A short helix and a neighbouring strand on a single-stranded DNA-binding protein from Acidocella sp. present a mixed chemical problem. Alanine, valine and leucine side chains lie beside a glutamate, a lysine and an asparagine, so a binder must cover nonpolar surface while accommodating charged and polar groups. Here, substitutions were tried in a nanobody directed at this site. All structures and binding outcomes were computed, and none was tested by experiment.

Target sequence: MGSVNKVIIVGCLGKDPEIRITQRSGVKVVTLNVATRESWQDQKSGDWREHTEWHRVVIMNEALGAVAAKNLRKGAKIYIEGKLLTRKWTDPSGVARFTAEINVGRHHGTLTLLEPDQGSEGEEKESASFCEQKEAKKLF

Starting nanobody sequence: QVQLVESGGGLVQVGGSLRLSCVVSGSNFDFAVVGWYRQAPGKRREMVADIFDDGKAKYAGSVKGRFTISRDNAKKTSYLQMNNVKPEDTGVYYCRLLLLNTYWGQGTQVTVSS

This is the structural model for those sequences.
Amino acid sequence: MGSVNKVIIVGCLGKDPEIRITQRSGVKVVTLNVATRESWQDQKSGDWREHTEWHRVVIMNEALGAVAAKNLRKGAKIYIEGKLLTRKWTDPSGVARFTAEINVGRHHGTLTLLEPDQGSEGEEKESASFCEQKEAKKLF
Amino acid sequence: QVQLVESGGGLVQVGGSLRLSCVVSGSNFDFAVVGWYRQAPGKRREMVADIFDDGKAKYAGSVKGRFTISRDNAKKTSYLQMNNVKPEDTGVYYCRLLLLNTYWGQGTQVTVSS
């Protein structure tokens, strides 16, 4: 064994968990859309900039998926450990497509619901706000 | 605070039966997956059984057909009925609550004697 495949993110849900049932086995699969955000000050302009990255998380662990679907809602802040996998699929036009996903499997990975910090209401409010997916913002 | 209190452990003869209980407080028990895990001296903690919120149960192969997990949501309690016990079943049995975060009880000792 000479490889490591591990993804760790702390982010928040842009919408409620989605439940899908696979056609092959009838297994329930729970997916999460998780935002992570970076902010920095542009050294030349002095302007504050930000980037929000959206991550698709697929929970293959049945017990964890069941509790995630029932206990997580839009805006929840979570810690995630999983594997980076690329899923190949064919779109309606017959074109092969590839989607990067964070896979939380039956024998690996972790999801942990995080509570807001108690020391700073300003930081707490900002964290909760950045987790919300805005209606005017179109995400793929 | 979430608390898990196991009870019902003790000494049991080979082929005998024992029933473990886990009472849960401070959580939304109805939405949780509840499990029983065990650890023998010098070994890793291993899954014995899980019971989902809808009552579906899953078992380790070594206990299937001999152990039964159940839950009573009104009492916020999970039970592990251990039948036809074997020496290999000796260990500390832990209740586990999965609500997204994982919570563990302090464990109850089960000792199978010949």

Residues are numbered sequentially along each chain, without an antibody numbering scheme. In the starting model, the nanobody's V33 (CDR1), F52 (CDR2) and L98 (CDR3) lay against the target helix spanning E62 to N71. Its K56 and K58 formed salt bridges with target E62, and its D53 with target K70. In CDR3, L100 reached from the helix to the target strand spanning L111 to L113, where the nanobody's N101 made a backbone hydrogen bond.

## Trial 1

L99F, in CDR3, lowered predicted affinity relative to the starting design. The leucine had only grazed target V67 and N71, yet with phenylalanine the nanobody could not be placed reliably. A rigid ring may have been hard to accommodate here, although the sparse original contacts do not explain the loss.

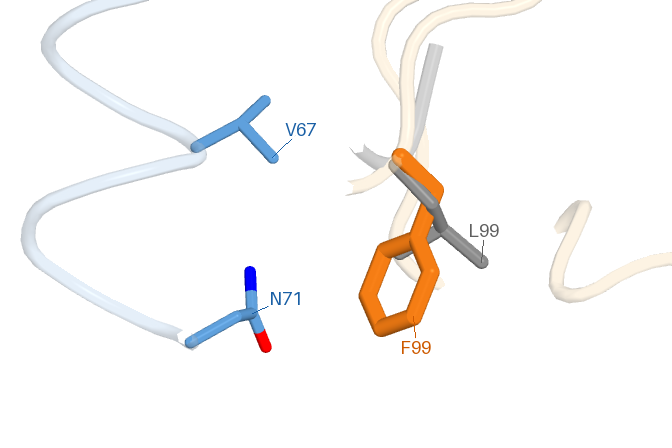
L99F is shown near target V67 and N71, with the old side chain in gray, the new one in orange and target residues in blue. These views use one predicted model apiece and draw its polar contacts as dashes; only those that persist from model to model count as bonds in the text.

## Trial 2

With V33T in CDR1, the modelled interface deteriorated sharply. Valine had rested against target A63 and V67, and the variant gave no dependable binding geometry. Threonine is nearly the same shape but exchanges a methyl for a hydroxyl, which suggests that this nonpolar patch could not compensate for burying a polar group.

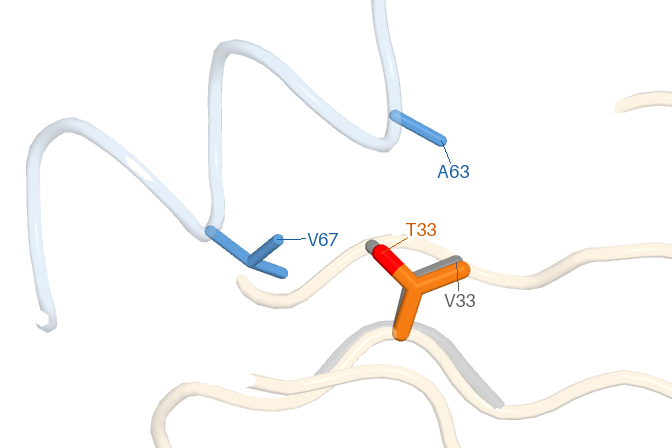
V33T is shown with target A63 and V67, with the variant superimposed on the earlier design's pose.

## Trial 3

D53Y in CDR2 and L99Q in CDR3 together raised predicted affinity. Y53 gave up the aspartate's salt bridge to target K70, but lay across A66, V67 and K70 and hydrogen-bonded to the A66 backbone. Q99 made a backbone hydrogen bond to target N71, which leucine had scarcely reached. Elsewhere, the nanobody's F31 gained a backbone hydrogen bond to N71, and its L100 met target T112.

Broader coverage of the helix plausibly outweighed an exposed ion pair, but neither substitution could be credited alone. Both were carried forward in the best design so far.

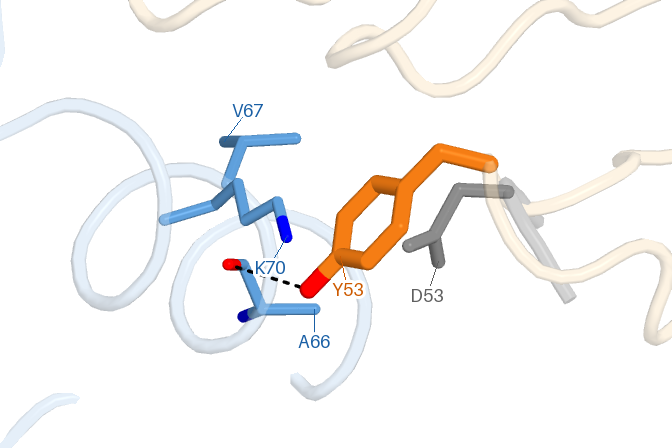
D53Y is shown with target A66, V67 and K70.

## Trial 4

Predicted affinity fell with N101L, in CDR3. Asparagine had hydrogen-bonded to the backbone of target L113, whereas leucine, which lacks a polar side chain, lay against T112. The nanobody's Q99 also lost its bond to target N71. New packing of F31 on target N71 and of L100 on target V67 apparently did not repay these losses, and N101 was retained.

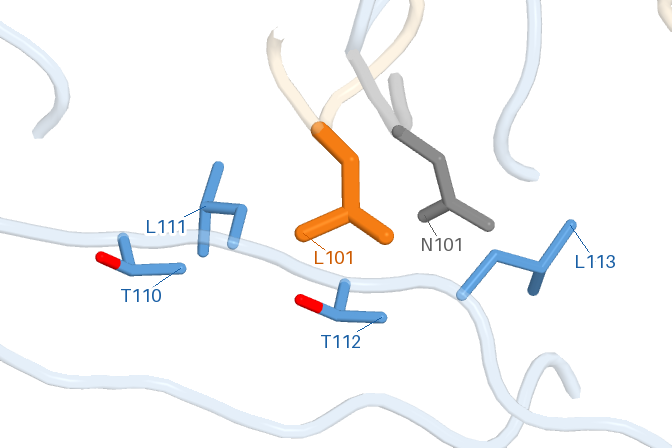
N101L is shown beside target T110, L111, T112 and L113.

## Trial 5

L100S, in CDR3, caused a large drop in predicted affinity. In the best design so far, this leucine sat among target A68, L72, I78, L111, T112 and L113, a largely hydrophobic pocket between helix and strand. No credible complex emerged with serine, which was probably too small and polar to fill the pocket.

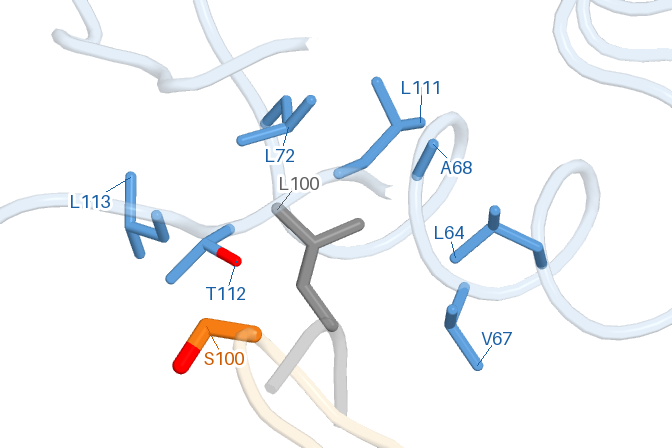
L100S is shown among target L64, V67, A68, L72, L111, T112 and L113, with the variant overlaid on the earlier design's pose.

## Trial 6

The modelled interface deteriorated markedly after F52N, in CDR2. Phenylalanine had covered target E62, A63 and A66, where the short alanine side chains allow a ring to approach the helix closely. With asparagine, the placement of the nanobody became uncertain, consistent with the loss of a broad nonpolar face.

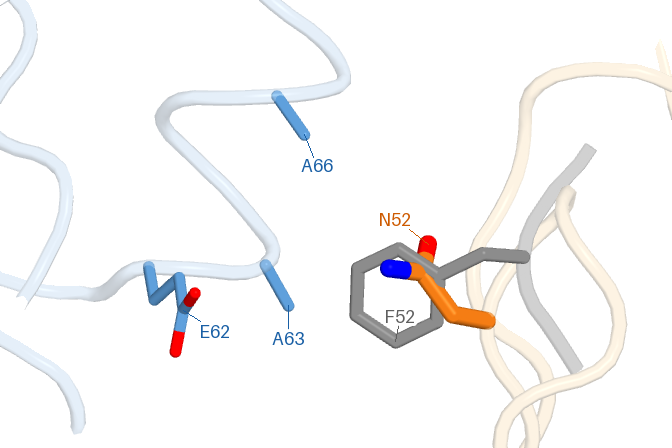
F52N is shown with target E62, A63 and A66.

## Trial 7

V33Y, in CDR1, gave a much lower predicted affinity. Valine's contacts with target A63 and V67 were replaced by no well-defined arrangement, perhaps because tyrosine was too large for the space. Taken with V33T, this suggested that the position needed a side chain both compact and nonpolar.

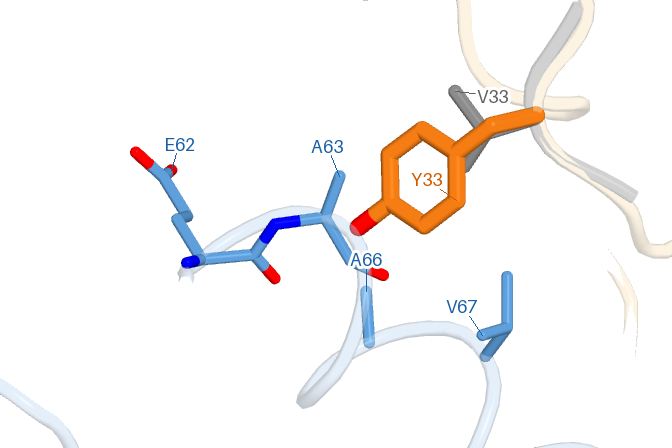
V33Y is shown near target E62, A63, A66 and V67, with the variant placed on the earlier design's pose.

## Trial 8

Introducing L98N into CDR3 made the modelled interface deteriorate severely. Leucine had nestled against target A63, L64 and V67, and the variant could not be positioned with confidence. Asparagine is similar in size, so the likely cost was placing an amide against hydrocarbon side chains that offer no hydrogen-bond partner.

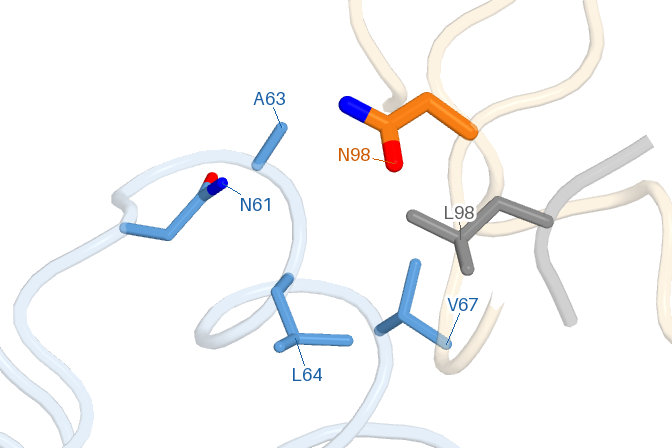
L98N is shown with target N61, A63, L64 and V67.

## Trial 9

For F52L, in CDR2, predicted affinity was far lower. As with asparagine, no reliable pose replaced the one in which phenylalanine covered target E62, A63 and A66. Leucine is nonpolar, so hydrophobicity alone seemed insufficient, and the size or flatness of the ring probably mattered.

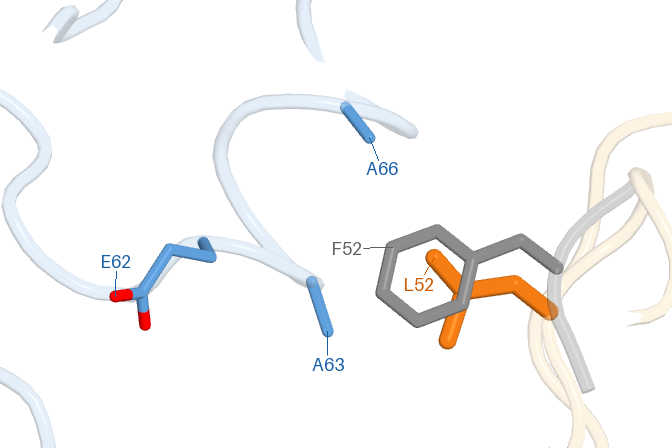
F52L is shown against target E62, A63 and A66.

## Trial 10

L100F, in CDR3, reduced predicted affinity. The ring kept contact with target A68, L72, L111 and L113 and added V67 and N71, but no longer reached I78 or T112. The nanobody's N101 lost its hydrogen bond to the target L113 backbone. Its Q99 exchanged a backbone hydrogen bond to target N71 for another bond to that residue, and its F31 came to rest on N71. The larger side chain may have shifted the loop away from its hold on the strand, and leucine was kept.

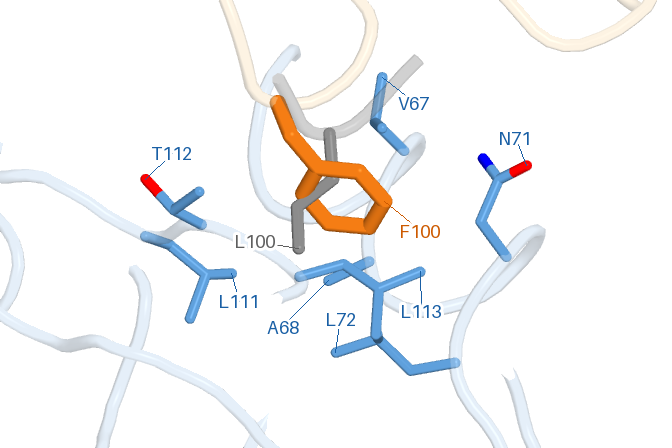
L100F is shown among target V67, A68, N71, L72, L111, T112 and L113.

## Trial 11

The modelled interface improved with F31N, in CDR1. Both residues lay against target K70 and made a backbone hydrogen bond to N71, so the contacts do not account for the gain. A small amide may simply suit this polar end of the helix better than a hydrophobic ring. N31 joined Y53 and Q99 in the best design so far.

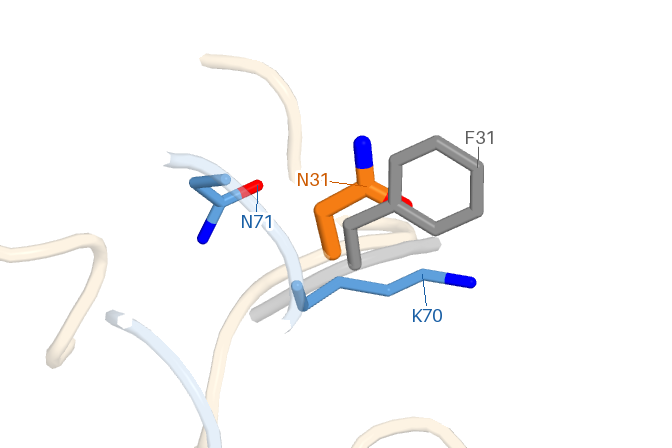
F31N is shown with target K70 and N71.

## Trial 12

Y53N, in CDR2, led to a decline in predicted affinity. Tyrosine had spanned target A66, V67 and K70 and hydrogen-bonded to the A66 backbone, while asparagine only brushed K70. With Q99 unchanged, this comparison supported a contribution from Y53 itself, probably through a reach that the shorter asparagine and aspartate both lacked. Tyrosine was retained.

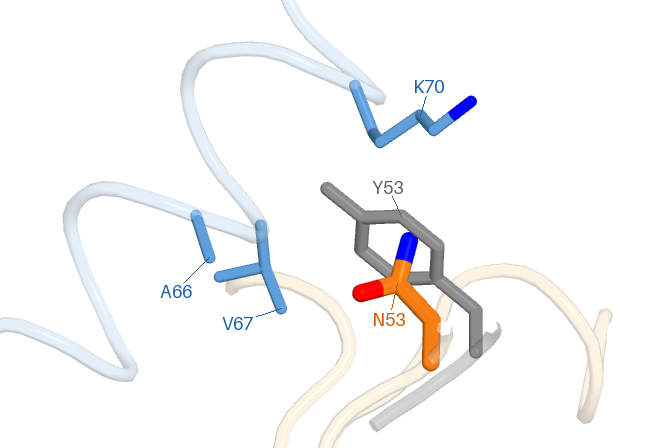
Y53N is shown with target A66, V67 and K70.

## Trial 13

Predicted affinity rose with L100V, in CDR3. Valine kept contact with target L72, L111 and L113, gave up A68, I78 and T112, and added V67. The neighbouring nanobody residue N101 now also packed against L113. Given the serine and phenylalanine results, the pocket appeared to prefer a compact hydrophobic group, which may have let the loop settle closer to the strand. V100 was carried forward.

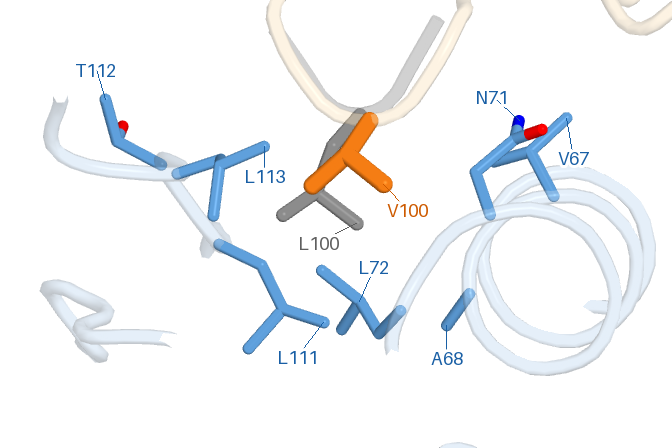
L100V is shown among target V67, A68, N71, L72, L111, T112 and L113.

## Trial 14

After A32I, in CDR1, the modelled interface deteriorated. Alanine and isoleucine each made only marginal contact with target V67, so the added bulk brought no new packing, and the contacts left the decline unexplained. Alanine remained in place.

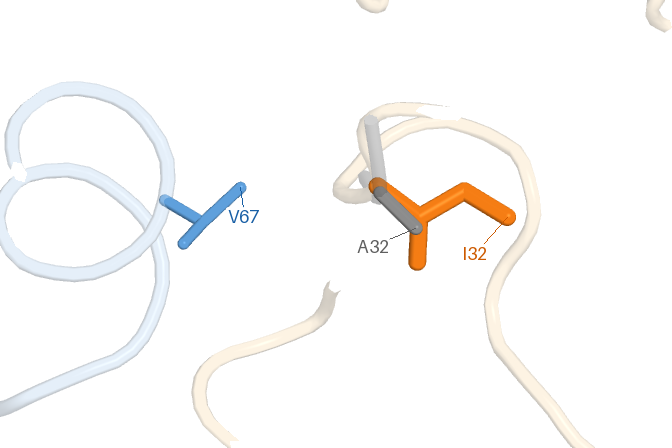
A32I is shown near target V67.

## Trial 15

N31Y in CDR1, combined with V100L in CDR3, lowered predicted affinity. Y31 kept the packing on target K70 and the backbone hydrogen bond to N71. L100 touched target A68 instead of V67 while retaining L72, L111 and L113. Elsewhere in the nanobody, Y53 gained contact with target V67, but Q99 lost its backbone hydrogen bond to N71. The result agreed with the earlier preferences for smaller residues at both positions, although the loss could not be divided between them. Neither substitution was kept.

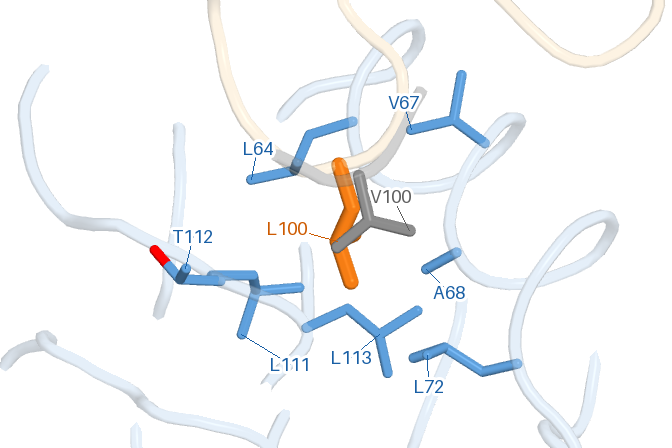
V100L is shown among target L64, V67, A68, L72, L111, T112 and L113.

## The resulting design

The best design overall came from trial 13 and carried F31N, D53Y, L99Q and L100V. Its interface was modelled with confidence, and its predicted affinity was far higher than that of the starting nanobody.

Final nanobody sequence: QVQLVESGGGLVQVGGSLRLSCVVSGSNFDNAVVGWYRQAPGKRREMVADIFYDGKAKYAGSVKGRFTISRDNAKKTSYLQMNNVKPEDTGVYYCRLLQVNTYWGQGTQVTVSS

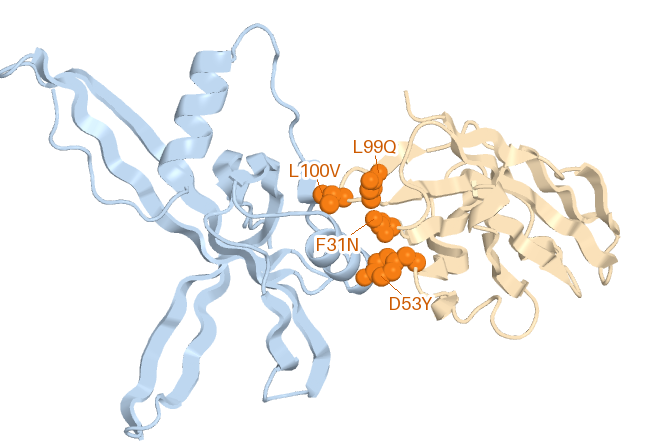
The final complex is shown with the target in pale blue, the nanobody in pale orange and the side chains that differ from the start as orange spheres.

## What the target asks of a binder

The predictions favored a closely fitted nonpolar core over target A63, L64, A66 and V67, supplied by a compact valine at nanobody position 33, an aromatic ring at 52 and a leucine at 98. At position 100, facing target L72, L111 and L113, valine was preferred to leucine, and leucine to phenylalanine or serine.

Around this core, the models favored tyrosine at nanobody position 53 to cover target A66 and K70, and asparagine at 101 to bond with the target L113 backbone. Asparagine at 31 and glutamine at 99 lay by target N71, though Q99 was never assessed separately. The nanobody's K56 and K58 remained paired with target E62, but were never varied.

The predictions argued against polar residues at nanobody positions 33, 52, 98 and 100, and against leucine at 52 or 101. They also disfavored extra bulk at 32 and aromatic rings at 31, 33, 99 and 100.